The site on this toxin posed a mixed chemical problem: acidic side chains on its strands lay beside hydrophobic ones, with a helix and the N-terminal tail close by. A binder had to cover the greasy surface without stranding charged groups away from water or a partner.

Target sequence: MIKNKSIRYSFKKNEFLKEQRDISFEDVILALESGKLLDDIEHPNKEKYPNQNIFIILIEIKDYVYLVPYVEDDTSIFLKTIIPSRQMNKKYNKGVSK

The starting binder was a nanobody (VHH): EVQLVESGGGLVQPGGSLRLSCAASGGTYPVAYMGWFRQAPGKEREFVAAILMRRGSTAYADSVKGRFTISADNSKNTAYLQMNSLKPEDTAVYYCAKLGFFNVDDWGQGTLVTVSS

Structure prediction before any mutation:
């Protein structure tokens, strides 16, 4: 159960995401709270990112699927960024060609 | 809503083993995170084990570590709980759950496990 870990992120990165991509880590937290975690995978580039994992989530207000790379320790989860994924959106968001 | 169907409960003697199954169907998306909870008579429902279905990461309650093993078969969208070295205090209704990050999203109907001589 991940319920007892704190979620952390960079304030500066969050401001960048809001300004440049109209998305925030708070949107990610809401998706996690509302059952929109679609998958949790290891980063495919293990050589460059050996201890990084990725949430695959649906952000309902965007009607789109995002990748959220993160790192984890015993007490916390640190969210790195928020990336729209056309590939995962096509896989999970059925009936929408985006 | 996902449908969760448990099976494998029953009566077993102390020291015995059982394997519970939970098949998930009917949801819009494959289930990412599944777990087992249990509720003994007169007690609160408590966490037993959880698994990230594709990544394979697991978590266990301290009371079952070393005795219970959770696993997944993604081709069947099914989680398993192998329960070994069972004790009378393991007697409970066992519930499969589709887990969210902070909460349980969906519950199964439950399957009774009785550990008694």
């Amino acid at each position: 159960m991940i319920k007892n870990k704190s979620i952390r992120y960079s304030f500066k990165k969050n401001e960048f995401l809001k300004e440049q991509r109209d998305i925030s880590f708070e949107d990610v937290i809401l998706a996690l709270e509302s059952g929109k975690l679609l998958d949790d995978i290891e980063h495919p580039n293990k050589e460059k990112y050996p201890n990084q994992n990725i949430f695959i989530i649906l952000i309902e207000i965007k009607d789109y699927v995002y990748l959220v790379p993160y790192v984890e320790d015993d007490t916390s989860i640190f969210l790195k960024t928020i990336i729209p994924s056309r590939q995962m959106n096509k896989k999970y968001n059925k009936g929408v060609s985006k | 809503e996902v449908q969760l169907v448990e099976s494998g409960g029953g009566l077993v003697q102390p020291g015995g083993s059982l394997r519970l199954s939970c098949a998930a169907s009917g949801g819009t998306y494959p289930v990412a995170y599944m777990g087992w909870f249990r509720q003994a008579p007169g007690k609160e429902r408590e966490f037993v084990a959880a698994i990230l279905m594709r990544r394979g990461s697991t978590a266990y309650a301290d009371s079952v570590k070393g005795r219970f093993t959770i696993s997944a078969d993604n081709s069947k969208n099914t989680a398993y709980l192998q329960m070994n070295s069972l004790k009378p205090e393991d007697t409970a209704v066992y519930y499969c759950a589709k887990l969210g990050f902070f909460n349980v999203d969906d519950w199964g109907q439950g399957t009774l496990v009785t550990v008694s001589s």

Residues are numbered sequentially along each chain, not by an antibody scheme. All structures here were modeled, so every effect on binding is a prediction and not a measurement. Each mutant was made from, and compared with, the best design so far, called the incumbent. Mutations always refer to the binder.

## Mutant 1

As far as predicted binding went, A32->V, L52->K and D105->E were together highly beneficial. In CDR1, alanine had only grazed target L37, L38 and D39, whereas the larger valine rested against them. In CDR2, leucine had lain against target D40; lysine formed salt bridges with D40 and E72, despite the like charge of target K3 nearby. CDR3 position 105 skimmed target G35 before and after. Better filling and charge pairing probably helped, though their shares could not be separated. This mutant became the incumbent.

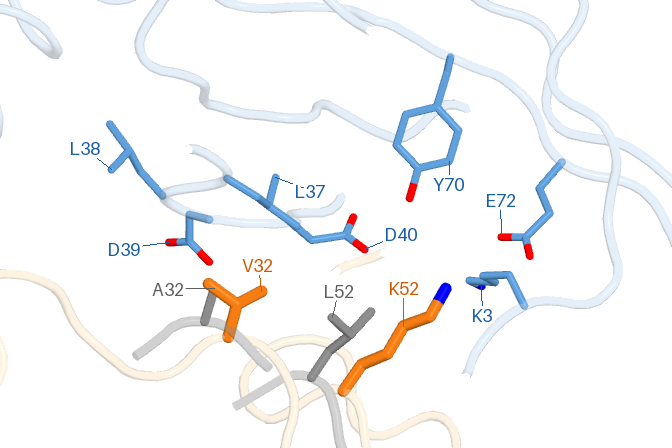
A32->V and L52->K near target L37, D40 and E72, with old side chains gray, new ones orange and target residues blue. Here and below, any dashes link polar atoms that lie close in one sampled model; the text goes by what most predictions agree on, which may be fewer bonds.

## Mutant 2

Y29->D made predicted binding much weaker. The CDR1 tyrosine had lain against target L38 and Y92, and with aspartate the model could not place the binder reliably. A short, charged side chain was presumably a poor cover for that hydrophobic patch. The incumbent stayed.

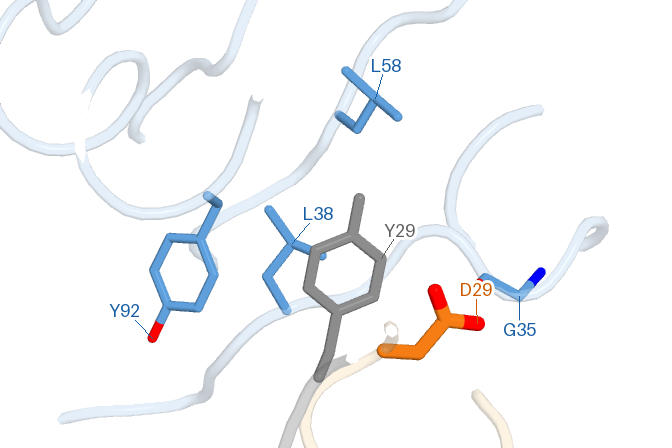
Y29->D laid onto the earlier design's pose, near target L38 and Y92.

## Mutant 3

For R55->L, the computed call was improved binding relative to the incumbent. The CDR2 arginine had made salt bridges with target D40 and E72 and hydrogen bonds to N53 and Y70. Leucine gave these up, stayed against target D40, I41 and N53, and added E42. Elsewhere, binder V32 lost target L38, and binder F102 lost target I7.

The contacts alone did not explain the gain. Arginine is costly to strip of water and hold still, and binder K52 could already pair with the same acids, so a compact nonpolar group may have been the better bargain. L55 was carried forward.

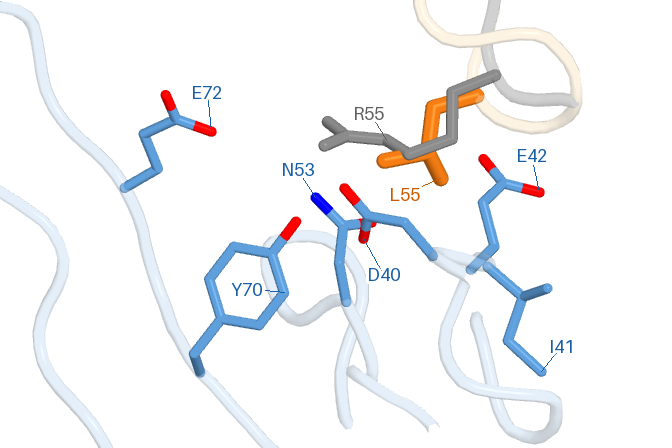
R55->L among target D40, I41, E42, N53 and E72.

## Mutant 4

The likely effect of Y29->F, Y33->I and N103->F was that predicted binding became much weaker. Binder Y33, in CDR1, had touched target I2, L37 and D40 and hydrogen-bonded to D40; isoleucine made no lasting contact. Binder F29 kept target Y92 but lost L38 and the tyrosine's hydrogen bond to the Y92 backbone. Binder V32 also left target D40. A new contact from CDR3 F103 to target E33 apparently could not offset these losses, and the mutant was dropped.

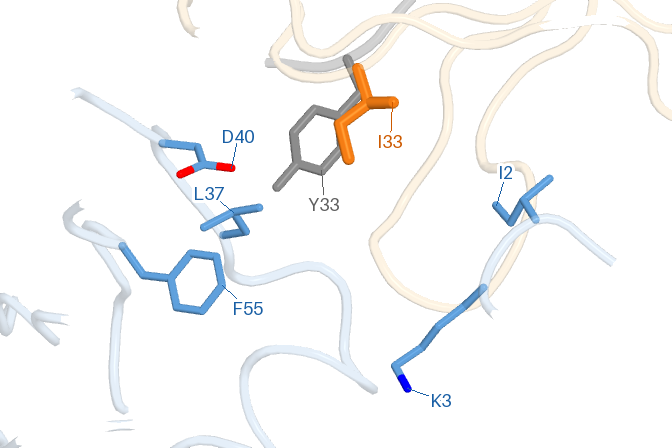
Y33->I near target I2, L37 and D40.

## Mutant 5

F101->S with F102->S was a large predicted regression from the incumbent. In CDR3, F101 had sat against target L32, F55 and I77, and F102 against L32 and E33. The serines only brushed the target, and the binder changed position. Small polar groups probably left the hydrophobic cluster unfilled. Both were discarded.

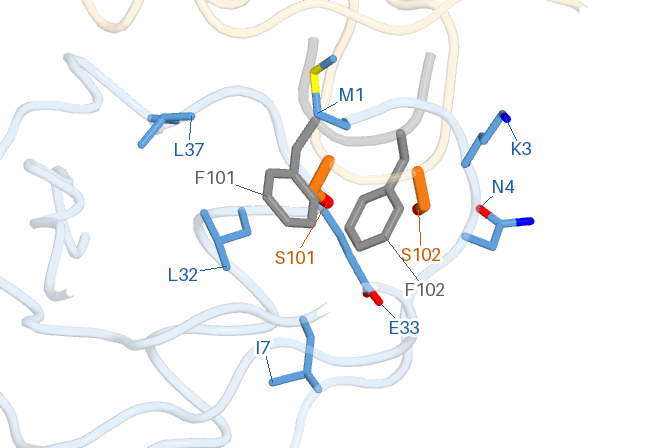
F101->S and F102->S near target M1, I7, L32 and E33.

## Mutant 6

F101->W with F102->L improved predicted binding. Tryptophan kept the phenylalanine's contacts with target L32, F55 and I77 and extended to I2, K3, I7 and E33. Leucine traded target L32 for K3 while keeping E33.

The main chain became involved too: binder W101 formed backbone-to-backbone hydrogen bonds with target M1, I2 and K3, as did binder L102 with M1 and binder G100 with I2. The larger ring and smaller neighbor may together have let CDR3 fill the cluster while pairing with the target's tail. This became the incumbent.

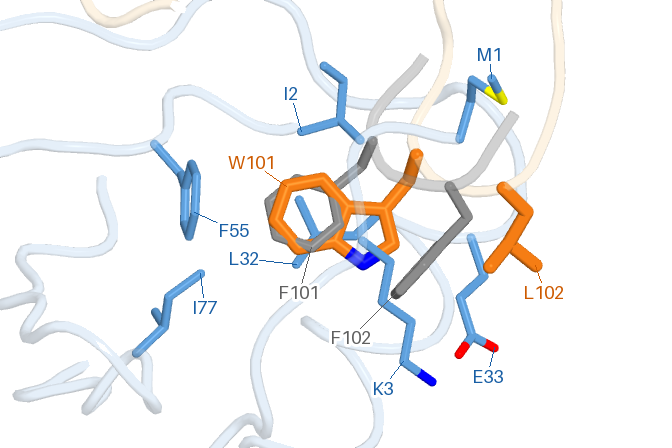
F101->W and F102->L among target M1, I2, K3, L32, F55 and I77.

## Mutant 7

For predicted binding, L55->I was essentially neutral. Isoleucine kept the contacts with target D40, I41 and N53 and lost only E42. This spot seemed to accept either branching pattern in a medium-sized aliphatic side chain. L55 was retained.

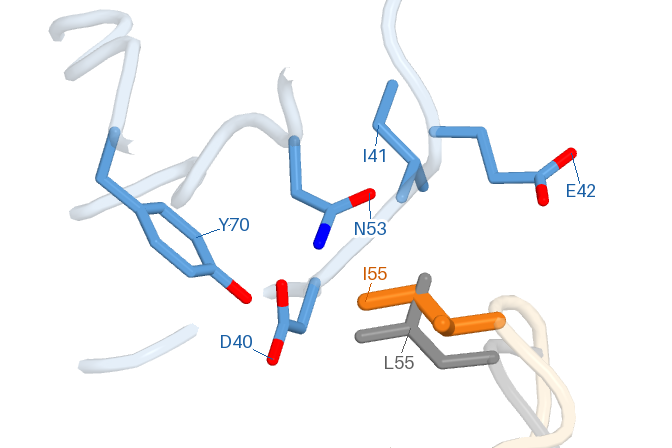
L55->I beside target D40, I41, E42 and N53.

## Mutant 8

V32->H and N103->H made modeled binding far weaker. Binder V32 had fitted against target D39 and D40, while N103 only grazed target M1. No trustworthy complex emerged, so the cause was uncertain, though a ring may have been too bulky for the valine's space. Neither histidine was kept.

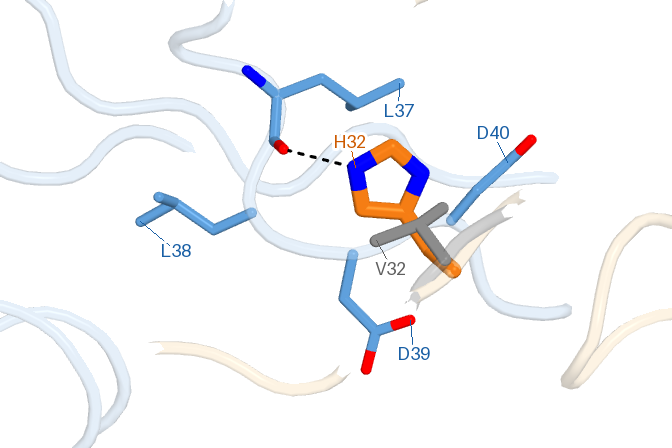
V32->H near target L37, L38, D39 and D40.

## Mutant 9

The computed call on K52->H with N103->L was sharply weakened binding. Binder K52 had formed a salt bridge with target E72, and N103 had been peripheral. The mutant's placement was too uncertain to read contacts from. Histidine is shorter than lysine and mostly uncharged at neutral pH, so a lost charge pair was plausible, but the leucine could not be cleared. The incumbent stood.

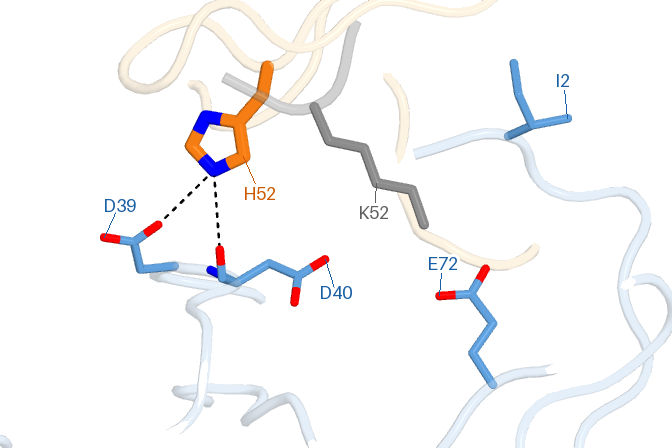
K52->H near target D39, D40 and E72.

## Mutant 10

G100->W was expected to make binding much weaker. The CDR3 glycine had made a backbone hydrogen bond with target I2. Tryptophan lost it and lay against target G35, K36 and L37 instead. Binder W101 also lost its hold on target K3, and framework F37 left target M1. Gains from binder K52 to target D40 and binder L102 to target N4 did not compensate.

Glycine takes little room and permits unusual backbone angles, either of which may have let the loop meet the target's tail. It was retained.

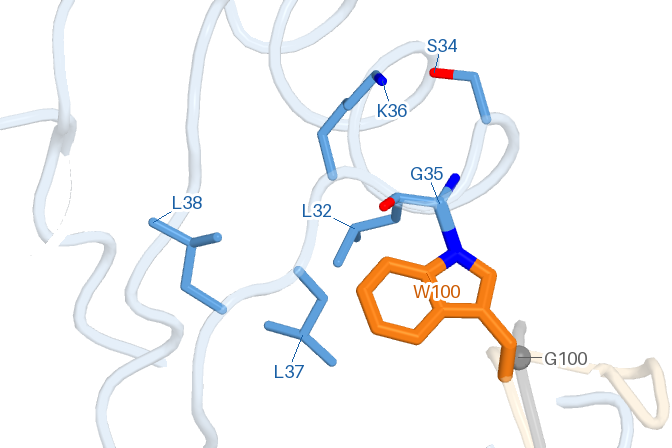
G100->W near target G35, K36 and L37.

## Mutant 11

G100->Y with W101->I marked a steep regression in predicted binding. Tyrosine lay against target E33 and G35, while isoleucine kept only L32, F55 and I77 of the tryptophan's partners. Both positions lost their backbone bonds to the target's tail, suggesting that reaching the hydrophobic cluster could not replace that pairing. The mutant was set aside.

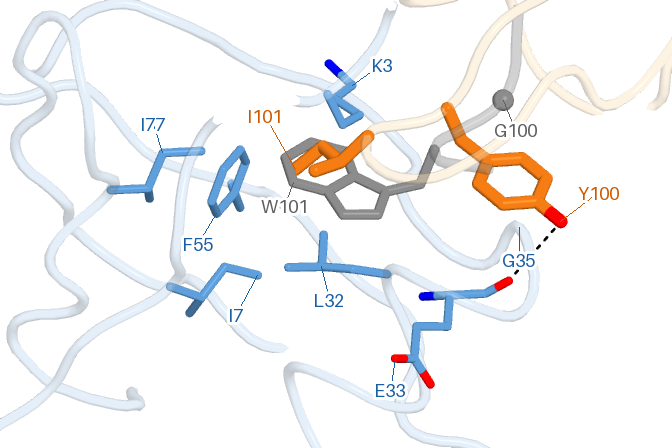
G100->Y and W101->I near target L32, E33, G35, F55 and I77.

## Mutant 12

G100->I with W101->Y weakened predicted binding. Isoleucine touched target G35. Tyrosine kept target I7, L32 and E33 and hydrogen-bonded to the K5 backbone, but left F55 and I77. The backbone pairing with the tail again vanished, and binder Y29 lost target Y92. New CDR1 contacts with target L37, L38 and Y92 may have softened the decline, but the incumbent remained.

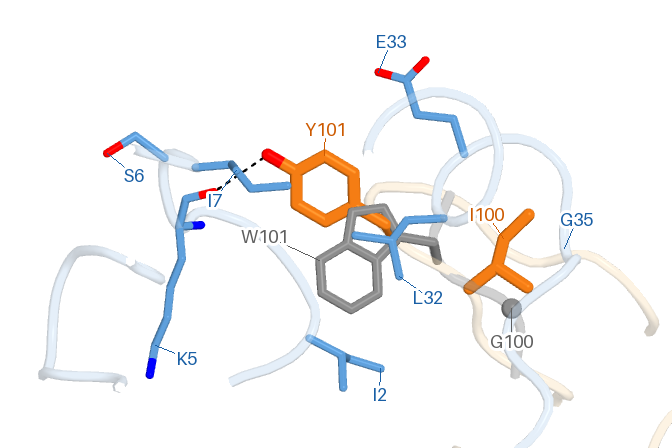
G100->I and W101->Y near target K5, I7, L32, E33 and G35.

## Mutant 13

In modeled binding, K52->Y, R54->K and W101->Y were strongly detrimental. Binder Y52 exchanged the salt bridge to target E72 for hydrogen bonds to D39 and the D40 backbone. In CDR2, K54 preserved the arginine's salt bridge with target D39 but lost I41. Binder Y101 touched target K3, F55 and I77 and hydrogen-bonded to E72, without the backbone pairing. The whole binder sat differently, so blame was hard to assign. None was kept.

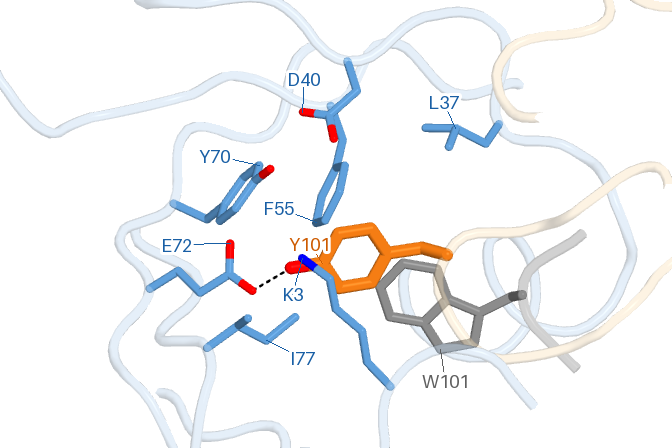
W101->Y near target K3, F55, E72 and I77.

## Mutant 14

W101->M and N103->I made predicted binding far weaker. Methionine reached target L32, F55 and I77 but not the tail, and binder positions 100 to 102 all lost their backbone bonds there. Position 103 stayed marginal, grazing target E33 instead of M1. A flexible chain probably supported the loop less well than tryptophan's broad, rigid ring. The incumbent was unchanged.

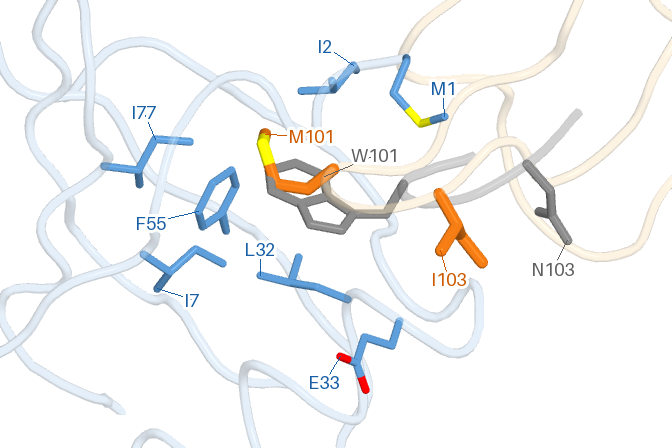
W101->M and N103->I near target M1, L32, E33, F55 and I77.

## Mutant 15

For Y33->L, W101->F and L102->V, the prediction was greatly weakened binding. Binder L33 kept only target I2, losing L37 and the D40 hydrogen bond. F101 held target I2, I7, L32 and I77, and V102 only target E33, while the backbone pairing disappeared. Each side chain had shrunk, which probably loosened CDR1 and CDR3 together. All were discarded.

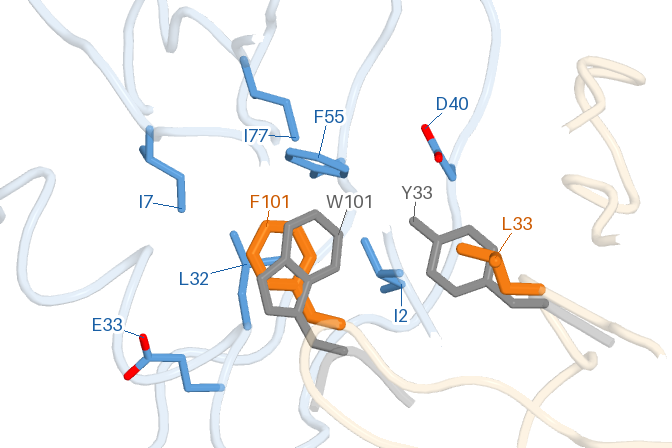
Y33->L and W101->F near target I2, I7, L32, D40 and I77.

## Mutant 16

The likely effect of Y29->I was that predicted binding became neither stronger nor weaker. Isoleucine still covered target L38 and Y92, without the hydrogen bond to the Y92 backbone. Set beside the aspartate result, this suggested that hydrophobic cover mattered more here than the ring or hydroxyl. Y29 stayed.

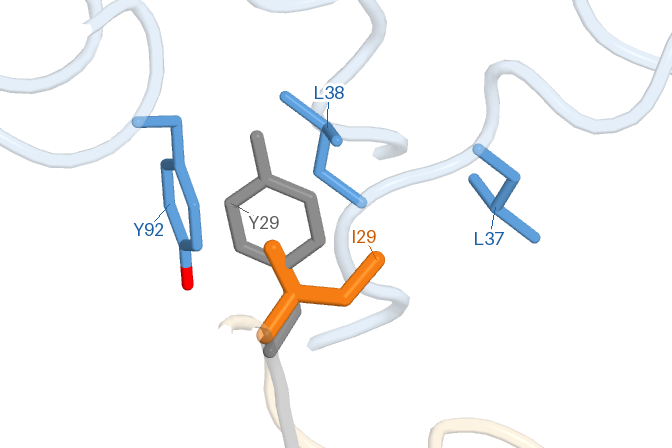
Y29->I beside target L37, L38 and Y92.

## Mutant 17

K52->Y, G100->Y and E105->H amounted to a large computed regression. The original residues had provided, respectively, the salt bridge to target E72, a backbone bond to target I2 and a glancing touch on target G35. The mutant gave no dependable binding arrangement. Losing the charge while crowding position 100 was a reasonable, unconfirmed explanation, and the incumbent held.

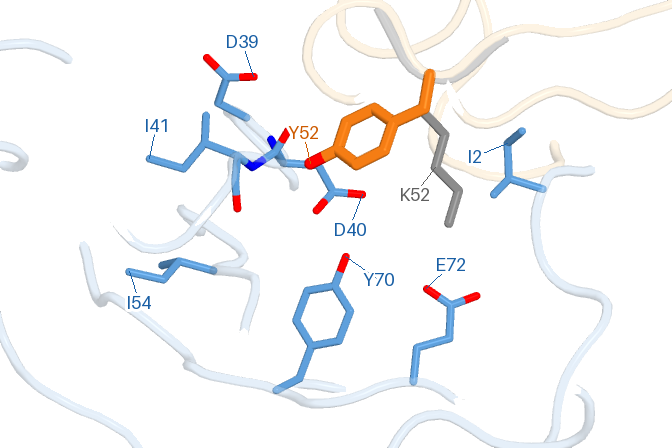
K52->Y laid onto the earlier design's pose, near target D39, D40 and E72.

## Mutant 18

R54->N with L99->E greatly weakened predicted binding. Asparagine reduced the salt bridge with target D39 to a hydrogen bond and lost I41. In CDR3, L99 had touched target I2, whereas glutamate found no stable partner, and the backbone bonds from binder G100 to target I2 and binder W101 to target M1 disappeared. Removing a positive charge and adding a negative one probably suited this acidic surface poorly. Neither was kept.

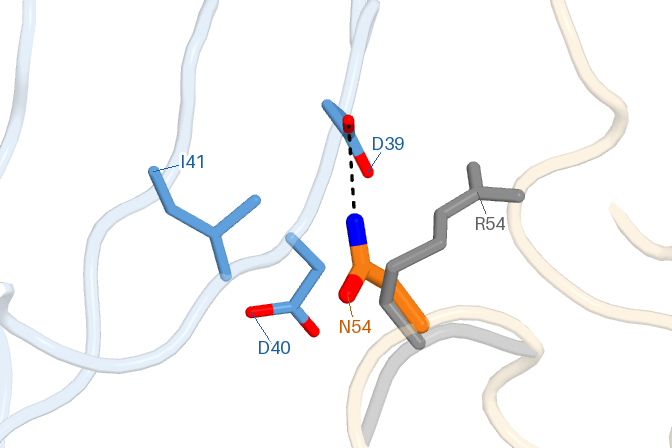
R54->N near target D39, D40 and I41.

## Mutant 19

As far as predicted binding went, Y33->F with L102->I was detrimental. Phenylalanine kept target I2 and L37 but, lacking the hydroxyl, lost its contact and hydrogen bond with D40. Isoleucine kept the backbone bond to target M1 and the contact with K3, but lost target E33. Either loss might have been responsible, and the incumbent stayed.

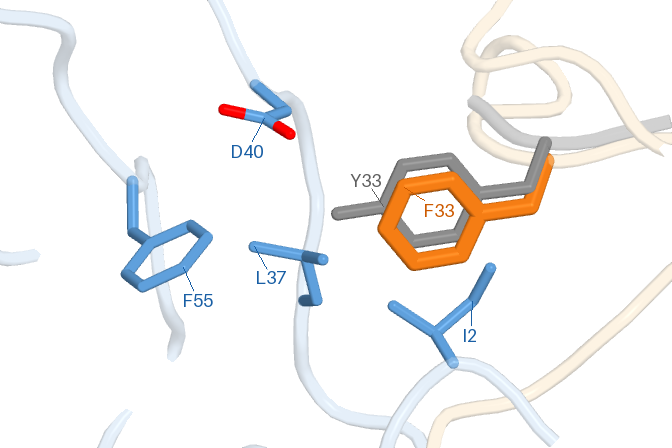
Y33->F near target I2, L37 and D40.

## What the target wants

The best design was mutant 6, carrying A32->V, L52->K, R55->L, F101->W, F102->L and D105->E. It was predicted to bind far better than the start, with a confidently modeled interface.

Final sequence: EVQLVESGGGLVQPGGSLRLSCAASGGTYPVVYMGWFRQAPGKEREFVAAIKMRLGSTAYADSVKGRFTISADNSKNTAYLQMNSLKPEDTAVYYCAKLGWLNVEDWGQGTLVTVSS

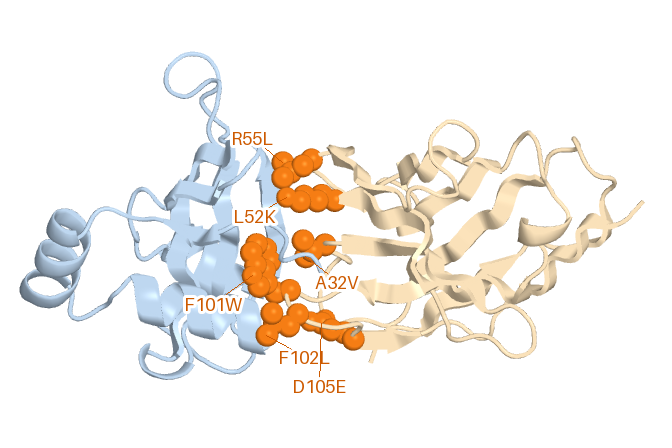
The whole final complex, with the target pale blue, the binder pale orange and side chains that differ from the start as orange spheres.

The predictions favored a CDR3 that both filled the hydrophobic cluster and paired with the target's N-terminal backbone. That meant tryptophan at binder position 101, against target I7, L32, F55 and I77, flanked by G100 and L102, with L99 against target I2.

In CDR2, they favored positive side chains at 52 and 54, facing target E72 and D39, but leucine or isoleucine at 55. In CDR1, they favored hydrophobic cover for target L38 and Y92 from tyrosine or isoleucine at 29, a compact valine at 32, and tyrosine at 33 to reach target D40. Many of these preferences came from combined mutations, so those at 29, 55 and 100, which were tested singly, were the best supported.

The predictions argued against aspartate at 29, bulk at 100, smaller side chains at 101, and giving up the positive charges at 52 and 54. Added contacts repeatedly failed to help when the backbone pairing with the target's tail was lost.